# A helical minibinder against DNA protection during starvation protein, mutation by mutation

The binder covers a mostly helical surface of DNA protection during starvation protein from Alphaproteobacteria. Valine, leucine and alanine side chains form a nonpolar patch there, bordered by polar and charged residues.

Target sequence: MTTKPSLRSTRNSLPSNTKTVSIQLLNARLADGIDLALTIKQAHWNIKGSSFYGVHTMLDTFRGELDNFNDTMAERVAALGGIALGTVPDVSKSKLPTYPTNVLKIPDHVHALIERYAAFTQSIRENIDAADEAGDMDTADIFTEISRGIEKQLWFLESLVYDEK

Starting binder: GVPELEKLLAIVDAAIEINEALLNEVMKEVEATEGDPDEQDKYLKLAAKTIKTIMDLDEIADALEEEIERQSQ

Modelled complex:
């Protein structure tokens, strides 16, 4: 049985329905973001290939940036009177494709990461629109910031495999 | 005049009530689909659009109330 706590009292002036929608959007993307953070480390630990050092260190940089984005989403949930949901059962509700555990070569890992990054950025972009429509422009702005950051990481990943079509 | 504006306001208020009821039902579906994130995202989008509809109707109601007050001075 999954129960959500009621909205806690805050002096934040957004309407209750707006707060509830924003909290749900943020928690859904937080689950995706934590999943992606774990996926980045999975790739970081297991890649093999001639560009190893550059990719290995780049992925740790990406993880650090994503940790900050996840923290921003979780703290917005709390500020709105919600409870941030980042435990293993909550993260298991991520909509990102399951990451393959049977790949070793850097290009295969990068293609798999690209797939997860594309799914995440699409969900984030849709949530910009939803937060704006619900009347929470600050949550829309948070998603916009994350969108730009994740799309930059996606650009780096795609650039790594440009010549391998 | 004021009586005509009050009739329009009553219609807008009824539309707000209907859309608030719709939002309540949509939020039940958001909760019921927690285990299905693709489906839940669809209901979240619908909830957001319903909230926007209510906000737009609130703006119309505010405009009618302002004009009623202006004509009542």
């Amino acid at each position: 049985m999954t129960t959500k706590p009621s909205l806690r009292s805050t002096r934040n002036s957004l309407p209750s329905n707006t707060k509830t929608v924003s909290i749900q959007l943020l928690n859904a993307r937080l689950a995706d973001g934590i999943d992606l953070a774990l996926t980045i480390k999975q790739a970081h630990w297991n890649i093999k290939g001639s560009s190893f050092y550059g990719v290995h260190t780049m992925l740790d940089t990406f993880r650090g940036e994503l940790d900050n984005f996840n923290d921003t989403m979780a703290e917005r949930v709390a500020a709105l009177g919600g409870i941030a949901l980042g435990t293993v059962p909550d993260v298991s509700k991520s909509k990102l494709p399951t990451y393959p555990t049977n790949v070793l070569k850097i290009p295969d890992h990068v293609h798999a990461l690209i797939e997860r990054y594309a799914a995440f950025t699409q969900s984030i972009r849709e949530n910009i629109d939803a937060a704006d429509e619900a009347g929470d422009m600050d949550t829309a702005d948070i998603f916009t910031e994350i969108s730009r950051g994740i799309e930059k990481q996606l650009w780096f990943l795609e650039s790594l495999v440009y010549d391998e079509k | 005049g004021v009586p005509e504006l009050e009739k329009l306001l009553a219609i807008v208020d009824a539309a707000i009530e209907i859309n608030e009821a719709l939002l309540n039902e949509v939020m039940k579906e958001v909760e019921a689909t927690e285990g299905d994130p693709d489906e839940q995202d669809k209901y979240l989008k619908l909830a957001a659009k319903t909230i926007k509809t209510i906000m737009d109707l609130d703006e119309i109601a505010d405009a009618l109330e302002e004009e009623i007050e202006r004509q009542s001075q």

The binder's first helix lays Leu23, Met27 and Val30 along target Asn17, Thr20, Val21 and Gln24. Its second helix covers the nonpolar patch with Leu44, Ala48 and Ile51, flanked by salt bridges.

All structures and binding outcomes here are computer predictions, ranked by how a model scores the interface, and none is measured. Each design is compared with the parent, meaning the best design so far.

## 1. p.Val30Gly/p.Ala47Glu/p.Ala48Glu

This triple mutation ranks far lower than the parent. Binder Val30 originally rests against target Gln24, Ala47 grazes target Val21, and Ala48 sits on target Ala130 and Ala134. The variant cannot be placed reliably on the target. Glycine removes packing and tends to destabilize helices, while the glutamates bring bulk and charge to a nonpolar surface. Any of these could be responsible, and none is kept.

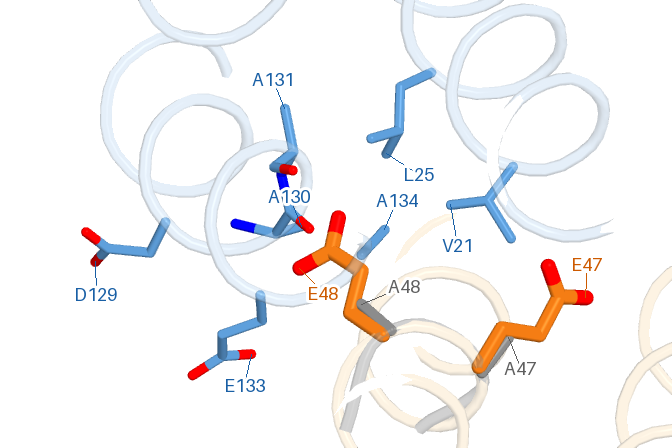
Binder p.Ala47Glu/p.Ala48Glu overlaid on the parent's pose near target Val21, Ala130 and Ala134, with old side chains gray, new ones orange and target residues blue. Each close-up shows one of several predicted models, with close polar atoms joined by dashes; the discussion ignores those that don't recur across predictions.

## 2. p.Lys45Phe

The calculation strongly disfavors p.Lys45Phe. Binder Lys45, in the second helix, lies against target Glu126 and forms a salt bridge with it, whereas the phenylalanine variant has no dependable binding mode. Either the lost charge or the rigid, bulky ring could be the cause, and this design alone cannot separate them. The parent stays.

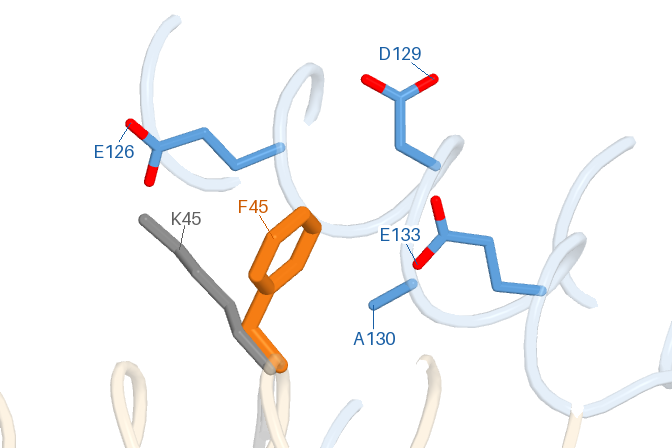
Binder p.Lys45Phe beside target Glu126, Asp129, Ala130 and Glu133.

## 3. p.Met55Gly

With p.Met55Gly, the ranking is about the same. Binder Met55, further along the second helix, leans on Gly135 in a target loop, and glycine makes no lasting contact in its place. That packing apparently contributes little, although methionine is retained.

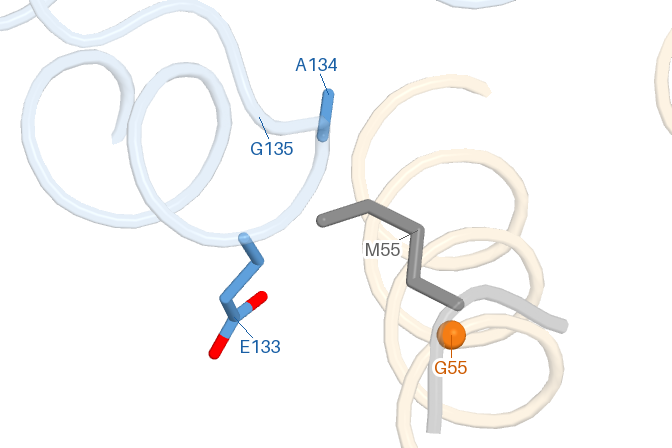
Binder p.Met55Gly near target Glu133, Ala134 and Gly135.

## 4. p.Leu44Thr

The modelled interaction gets stronger with p.Leu44Thr. Threonine sits against target Gln24 and Leu25, just as leucine does. The difference appears one helical turn away, where binder Gln40 now contacts target Gln24 and hydrogen-bonds to it. A plausible reading is that the smaller side chain lets the glutamines meet. This design becomes the parent.

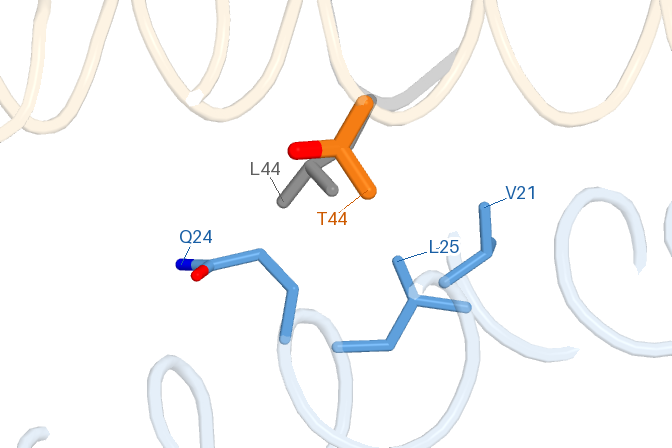
Binder p.Leu44Thr with target Val21, Gln24 and Leu25.

## 5. p.Glu20Asp

The predicted effect of p.Glu20Asp is neutral. Neither acid at this first-helix position holds a contact with the target. Elsewhere, binder Glu34 loses its salt bridge to target Lys4, which suggests that this pairing is dispensable. The mutation is not carried forward.

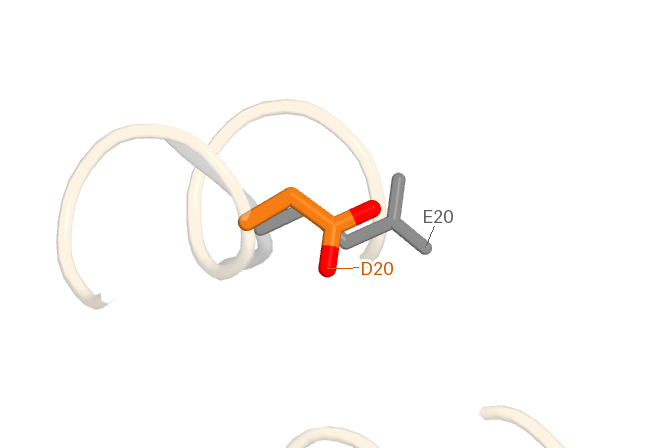
Binder p.Glu20Asp, with no target residue close enough to draw.

## 6. p.Lys49Gly

The p.Lys49Gly design ranks about level with the parent. Binder Lys49 forms a salt bridge from the second helix to target Glu133, which glycine only brushes. Packing is also lost between binder Glu31 and target Lys4, and between binder Ala48 and target Ala134. Exposed salt bridges often add little because water competes for both charges, which may account for part of this tolerance. Lys49 stays.

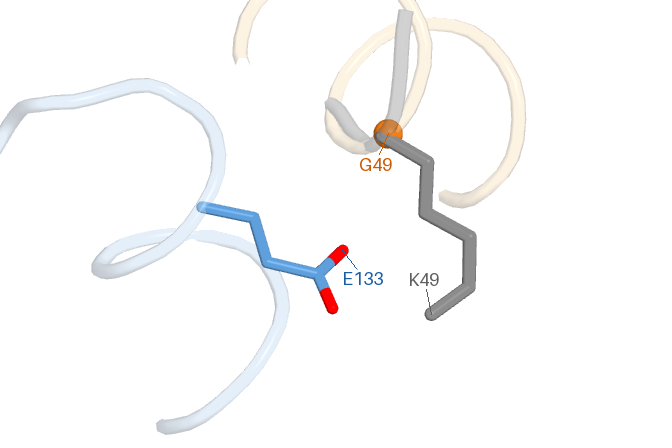
Binder p.Lys49Gly opposite target Glu133.

## 7. p.Lys45Ile

By the score, p.Lys45Ile is superior to the parent. The salt bridge to target Glu126 gives way to glancing contacts with target Glu126, Asn127 and Ala130, and the bridge between binder Glu34 and target Lys4 also goes.

These contacts do not readily explain the gain. They do suggest that charge is unnecessary at binder position 45, so the trouble with phenylalanine, tested on an earlier parent, is more likely its size or shape. Ile45 joins Thr44 in the new parent.

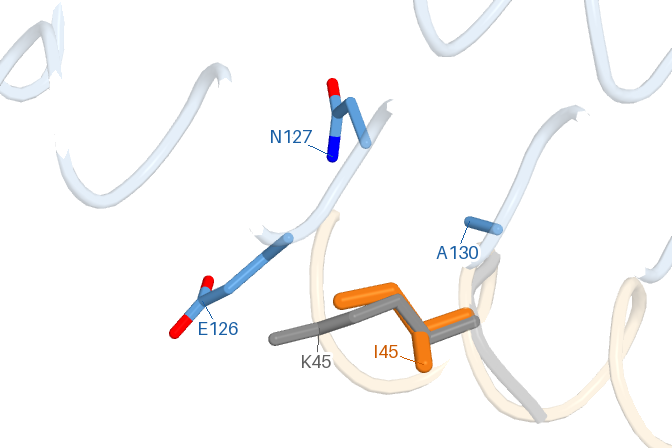
Binder p.Lys45Ile next to target Glu126, Asn127 and Ala130.

## 8. p.Ala48Lys

The predicted effect of p.Ala48Lys is strongly negative. The methyl group of binder Ala48 fits against target Ala130 and Ala134, and with lysine the model finds no convincing complex. Alanines facing each other let helices approach closely, probably leaving no room for a long, charged side chain. The parent keeps Ala48.

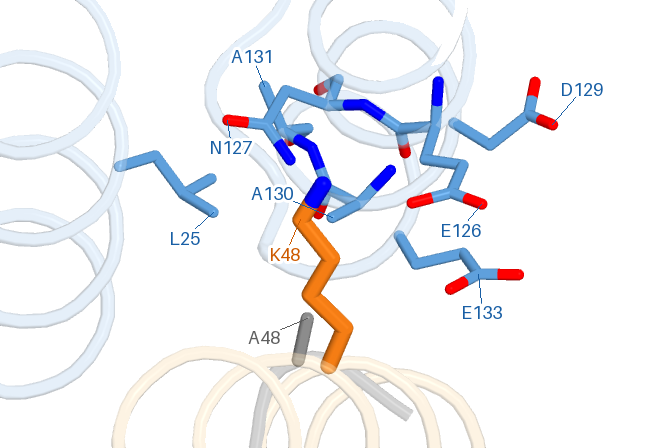
Binder p.Ala48Lys overlaid on the parent's pose among target Leu25, Asn127, Ala130 and Ala131.

## 9. p.Asp58Leu

Introducing p.Asp58Leu leaves the ranking essentially unchanged. Binder position 58 lies on the second helix beyond the main patch, and neither aspartate nor leucine engages the target consistently. In this pose the added nonpolar surface seems to have no partner, and the parent stands.

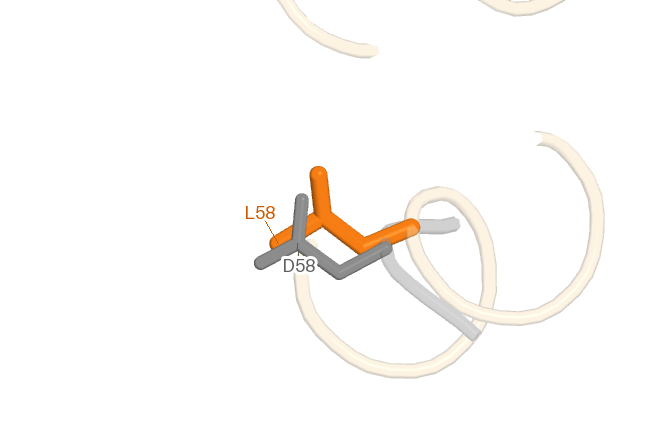
Binder p.Asp58Leu, with no target residue within drawing range.

## 10. p.Glu20Asp

On the parent that now carries Ile45, p.Glu20Asp again makes no appreciable difference. As in design 5, neither side chain settles against the target, so shortening it alters no contact. Glu20 remains in the binder.

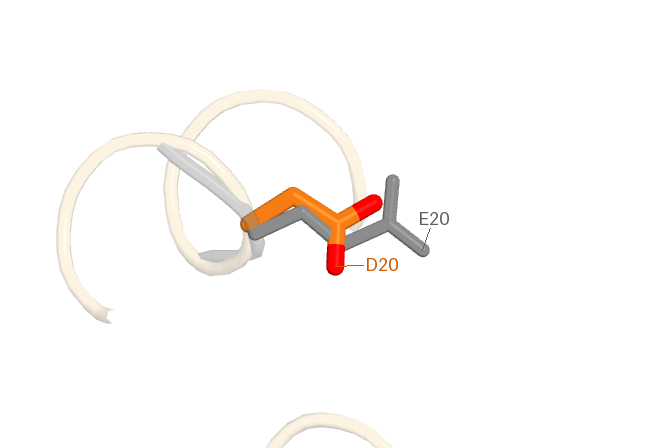
Binder p.Glu20Asp, shown without target residues because none is near enough.

## 11. p.Gln40Met/p.Asp41Ala/p.Ala48Thr

Together these mutations make the modelled interaction much weaker. In the parent, binder Gln40 hydrogen-bonds to target Gln24, Asp41 forms salt bridges with target Arg29 and Lys95, and Ala48 nestles against target Ala130 and Ala134.

The variant has no trustworthy pose to inspect. Methionine lacks glutamine's amide, alanine lacks aspartate's charge, and threonine adds a branch where space seems tight. Each is a plausible cost, but their shares cannot be separated. All are dropped.

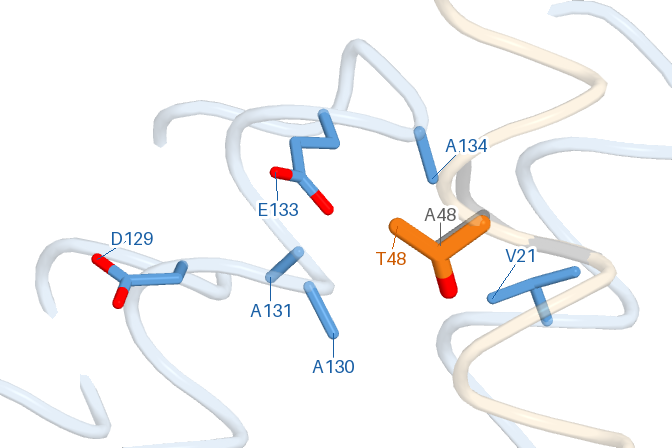
Binder p.Ala48Thr overlaid on the parent's pose near target Val21, Ala130 and Ala134.

## 12. p.Met55Leu

The calculation is indifferent to p.Met55Leu. Where the binder's methionine rests on target Gly135, leucine only skims target Glu133, Ala134 and Gly135. Along with the glycine in design 3, this suggests a permissive position at the edge of the interface. Met55 is kept.

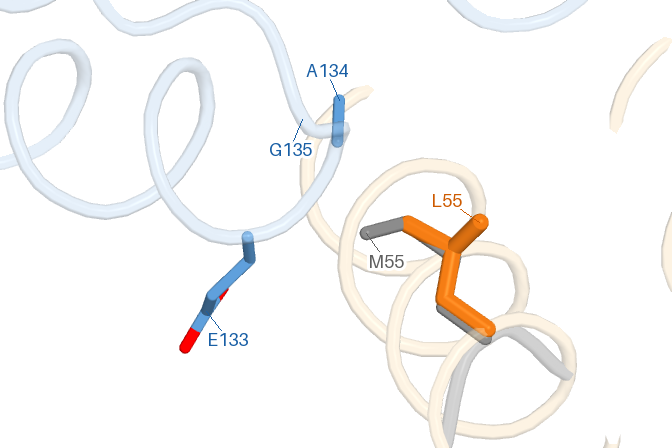
Binder p.Met55Leu alongside target Glu133, Ala134 and Gly135.

## 13. p.Glu20Asp/p.Thr50Val/p.Asp58Leu

This combination ranks higher than the parent. None of the replaced residues has a persistent target contact, but the variant binds in a shifted pose. Binder Asp20 now lies against target Thr10 and hydrogen-bonds to it, while binder Leu58 meets target Arg11, whose aliphatic stem can suit a nonpolar neighbor. Binder Ile51 and Ile54 also gain packing with target Leu14, and binder Asp62 gains a salt bridge to target Arg11.

Binder Val50 still has no stable contact. The other two mutations are individually neutral on this same parent, and p.Thr50Val is never tested alone, so the gain could reflect an indirect effect of valine or cooperation among the changes. All three are carried forward.

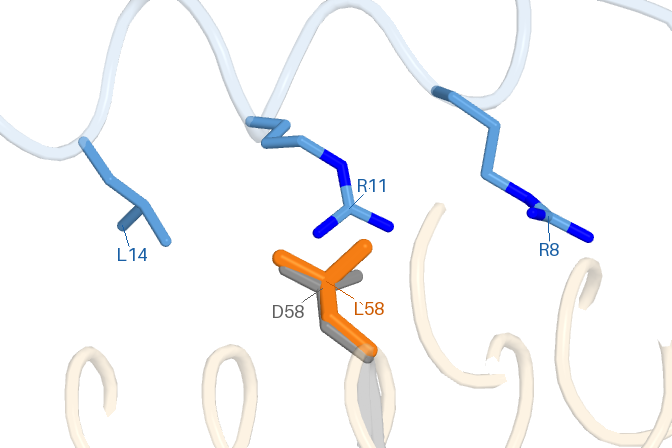
Binder p.Asp58Leu near target Arg8, Arg11 and Leu14, with the old binder overlaid on the new pose.

## 14. p.Thr44His

The p.Thr44His design is far inferior by the score. Binder Thr44 is tucked against target Gln24 and Leu25, and histidine yields no reliable placement. Since leucine is accommodated here and threonine is preferred, the likely problem is a broad, rigid ring in a confined site. Threonine stays.

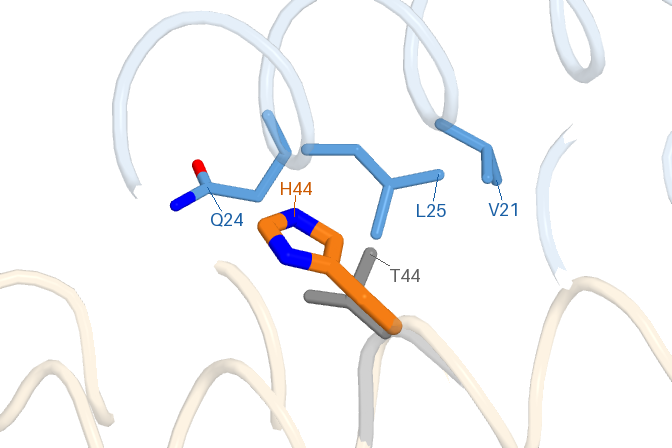
Binder p.Thr44His overlaid on the parent's pose beside target Val21, Gln24 and Leu25.

## 15. p.Ala48Met

With p.Ala48Met, the design falls far lower in the ranking. Binder Ala48 still sits on target Ala130 and Ala134 in the parent, while the variant cannot be docked with confidence. Methionine is uncharged and flexible yet fares like lysine, which points to size as the main constraint. The mutation is discarded.

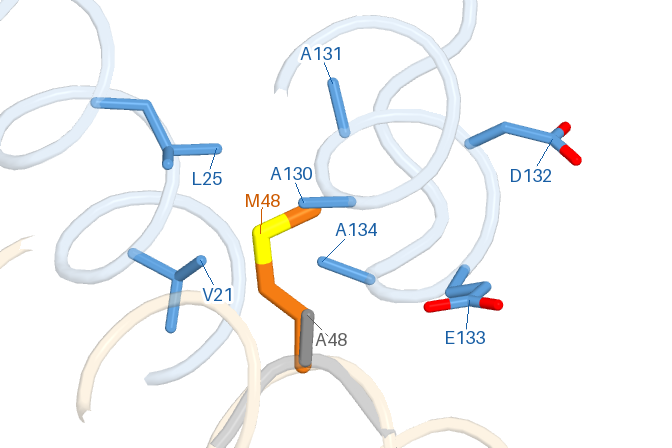
Binder p.Ala48Met overlaid on the parent's pose among target Val21, Leu25, Ala130 and Ala134.

## 16. p.Glu65Asn

The modelled interaction gets weaker with p.Glu65Asn. Binder Glu65, late in the second helix, forms a salt bridge with target Arg8, whereas the shorter, neutral asparagine keeps no contact. The pose shifts, and binder Asp20, Met27 and Ile51 lose their packing against target Thr10, Val21 and Leu14, respectively. This charge pair may therefore help hold the binder's orientation. Glu65 is retained.

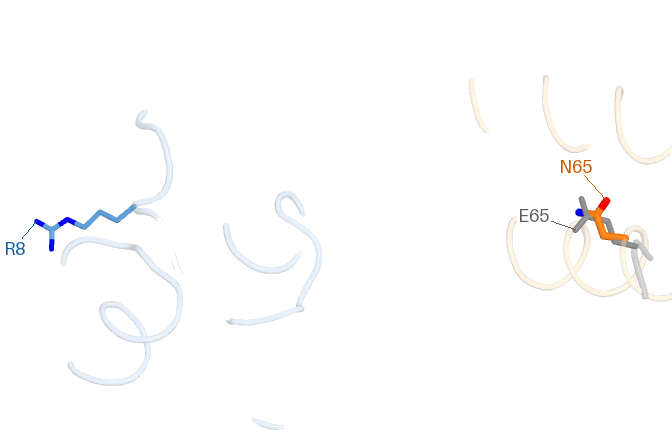
Binder p.Glu65Asn with target Arg8.

## The resulting binder and the target's preferences

The best overall is design 13, which carries p.Glu20Asp/p.Leu44Thr/p.Lys45Ile/p.Thr50Val/p.Asp58Leu relative to the start. It ranks far higher than the starting binder, and its interface is predicted with confidence.

Final sequence: GVPELEKLLAIVDAAIEINDALLNEVMKEVEATEGDPDEQDKYTILAAKVIKTIMDLLEIADALEEEIERQSQ

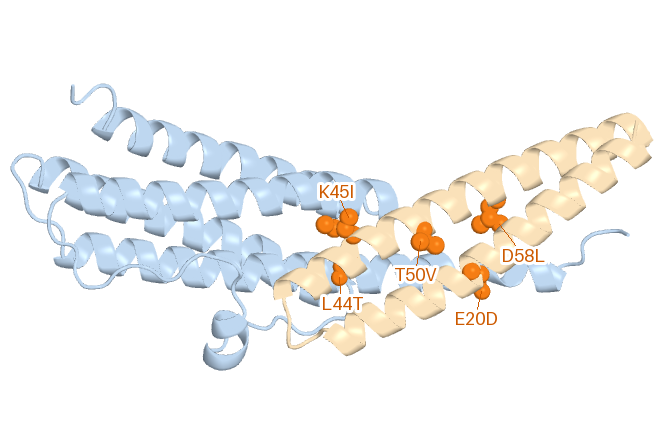
The whole final complex, with the target pale blue, the binder pale orange and side chains that differ from the start as orange spheres.

At the center of the interface, the predictions favor compact side chains on the binder's second helix: alanine at 48 against target Ala130 and Ala134, threonine at 44 against target Gln24 and Leu25, and isoleucine at 45. Binder Leu23, Met27, Val30 and Ile51 supply the surrounding nonpolar packing, and Gln40 offers an amide to target Gln24.

Toward the ends, the favored design pairs binder acids with basic target residues. On one side, binder Glu34 meets target Lys93, Asp38 meets target Lys95, and Asp41 meets target Arg29 and Lys95. On the other, binder Asp13 and Glu65 meet target Arg8, and Asp62 meets target Arg11. Of these acids, only Glu65 is tested alone. Binder Asp20, Val50 and Leu58 are favored as a set, in a pose that reaches target Thr10, Arg11 and Leu14.

Binder positions 49 and 55 tolerate the substitutions tried, at least before the pose shifts. The predictions argue against enlarging Ala48, placing aromatic rings at 44 or 45, and removing the acid at 65.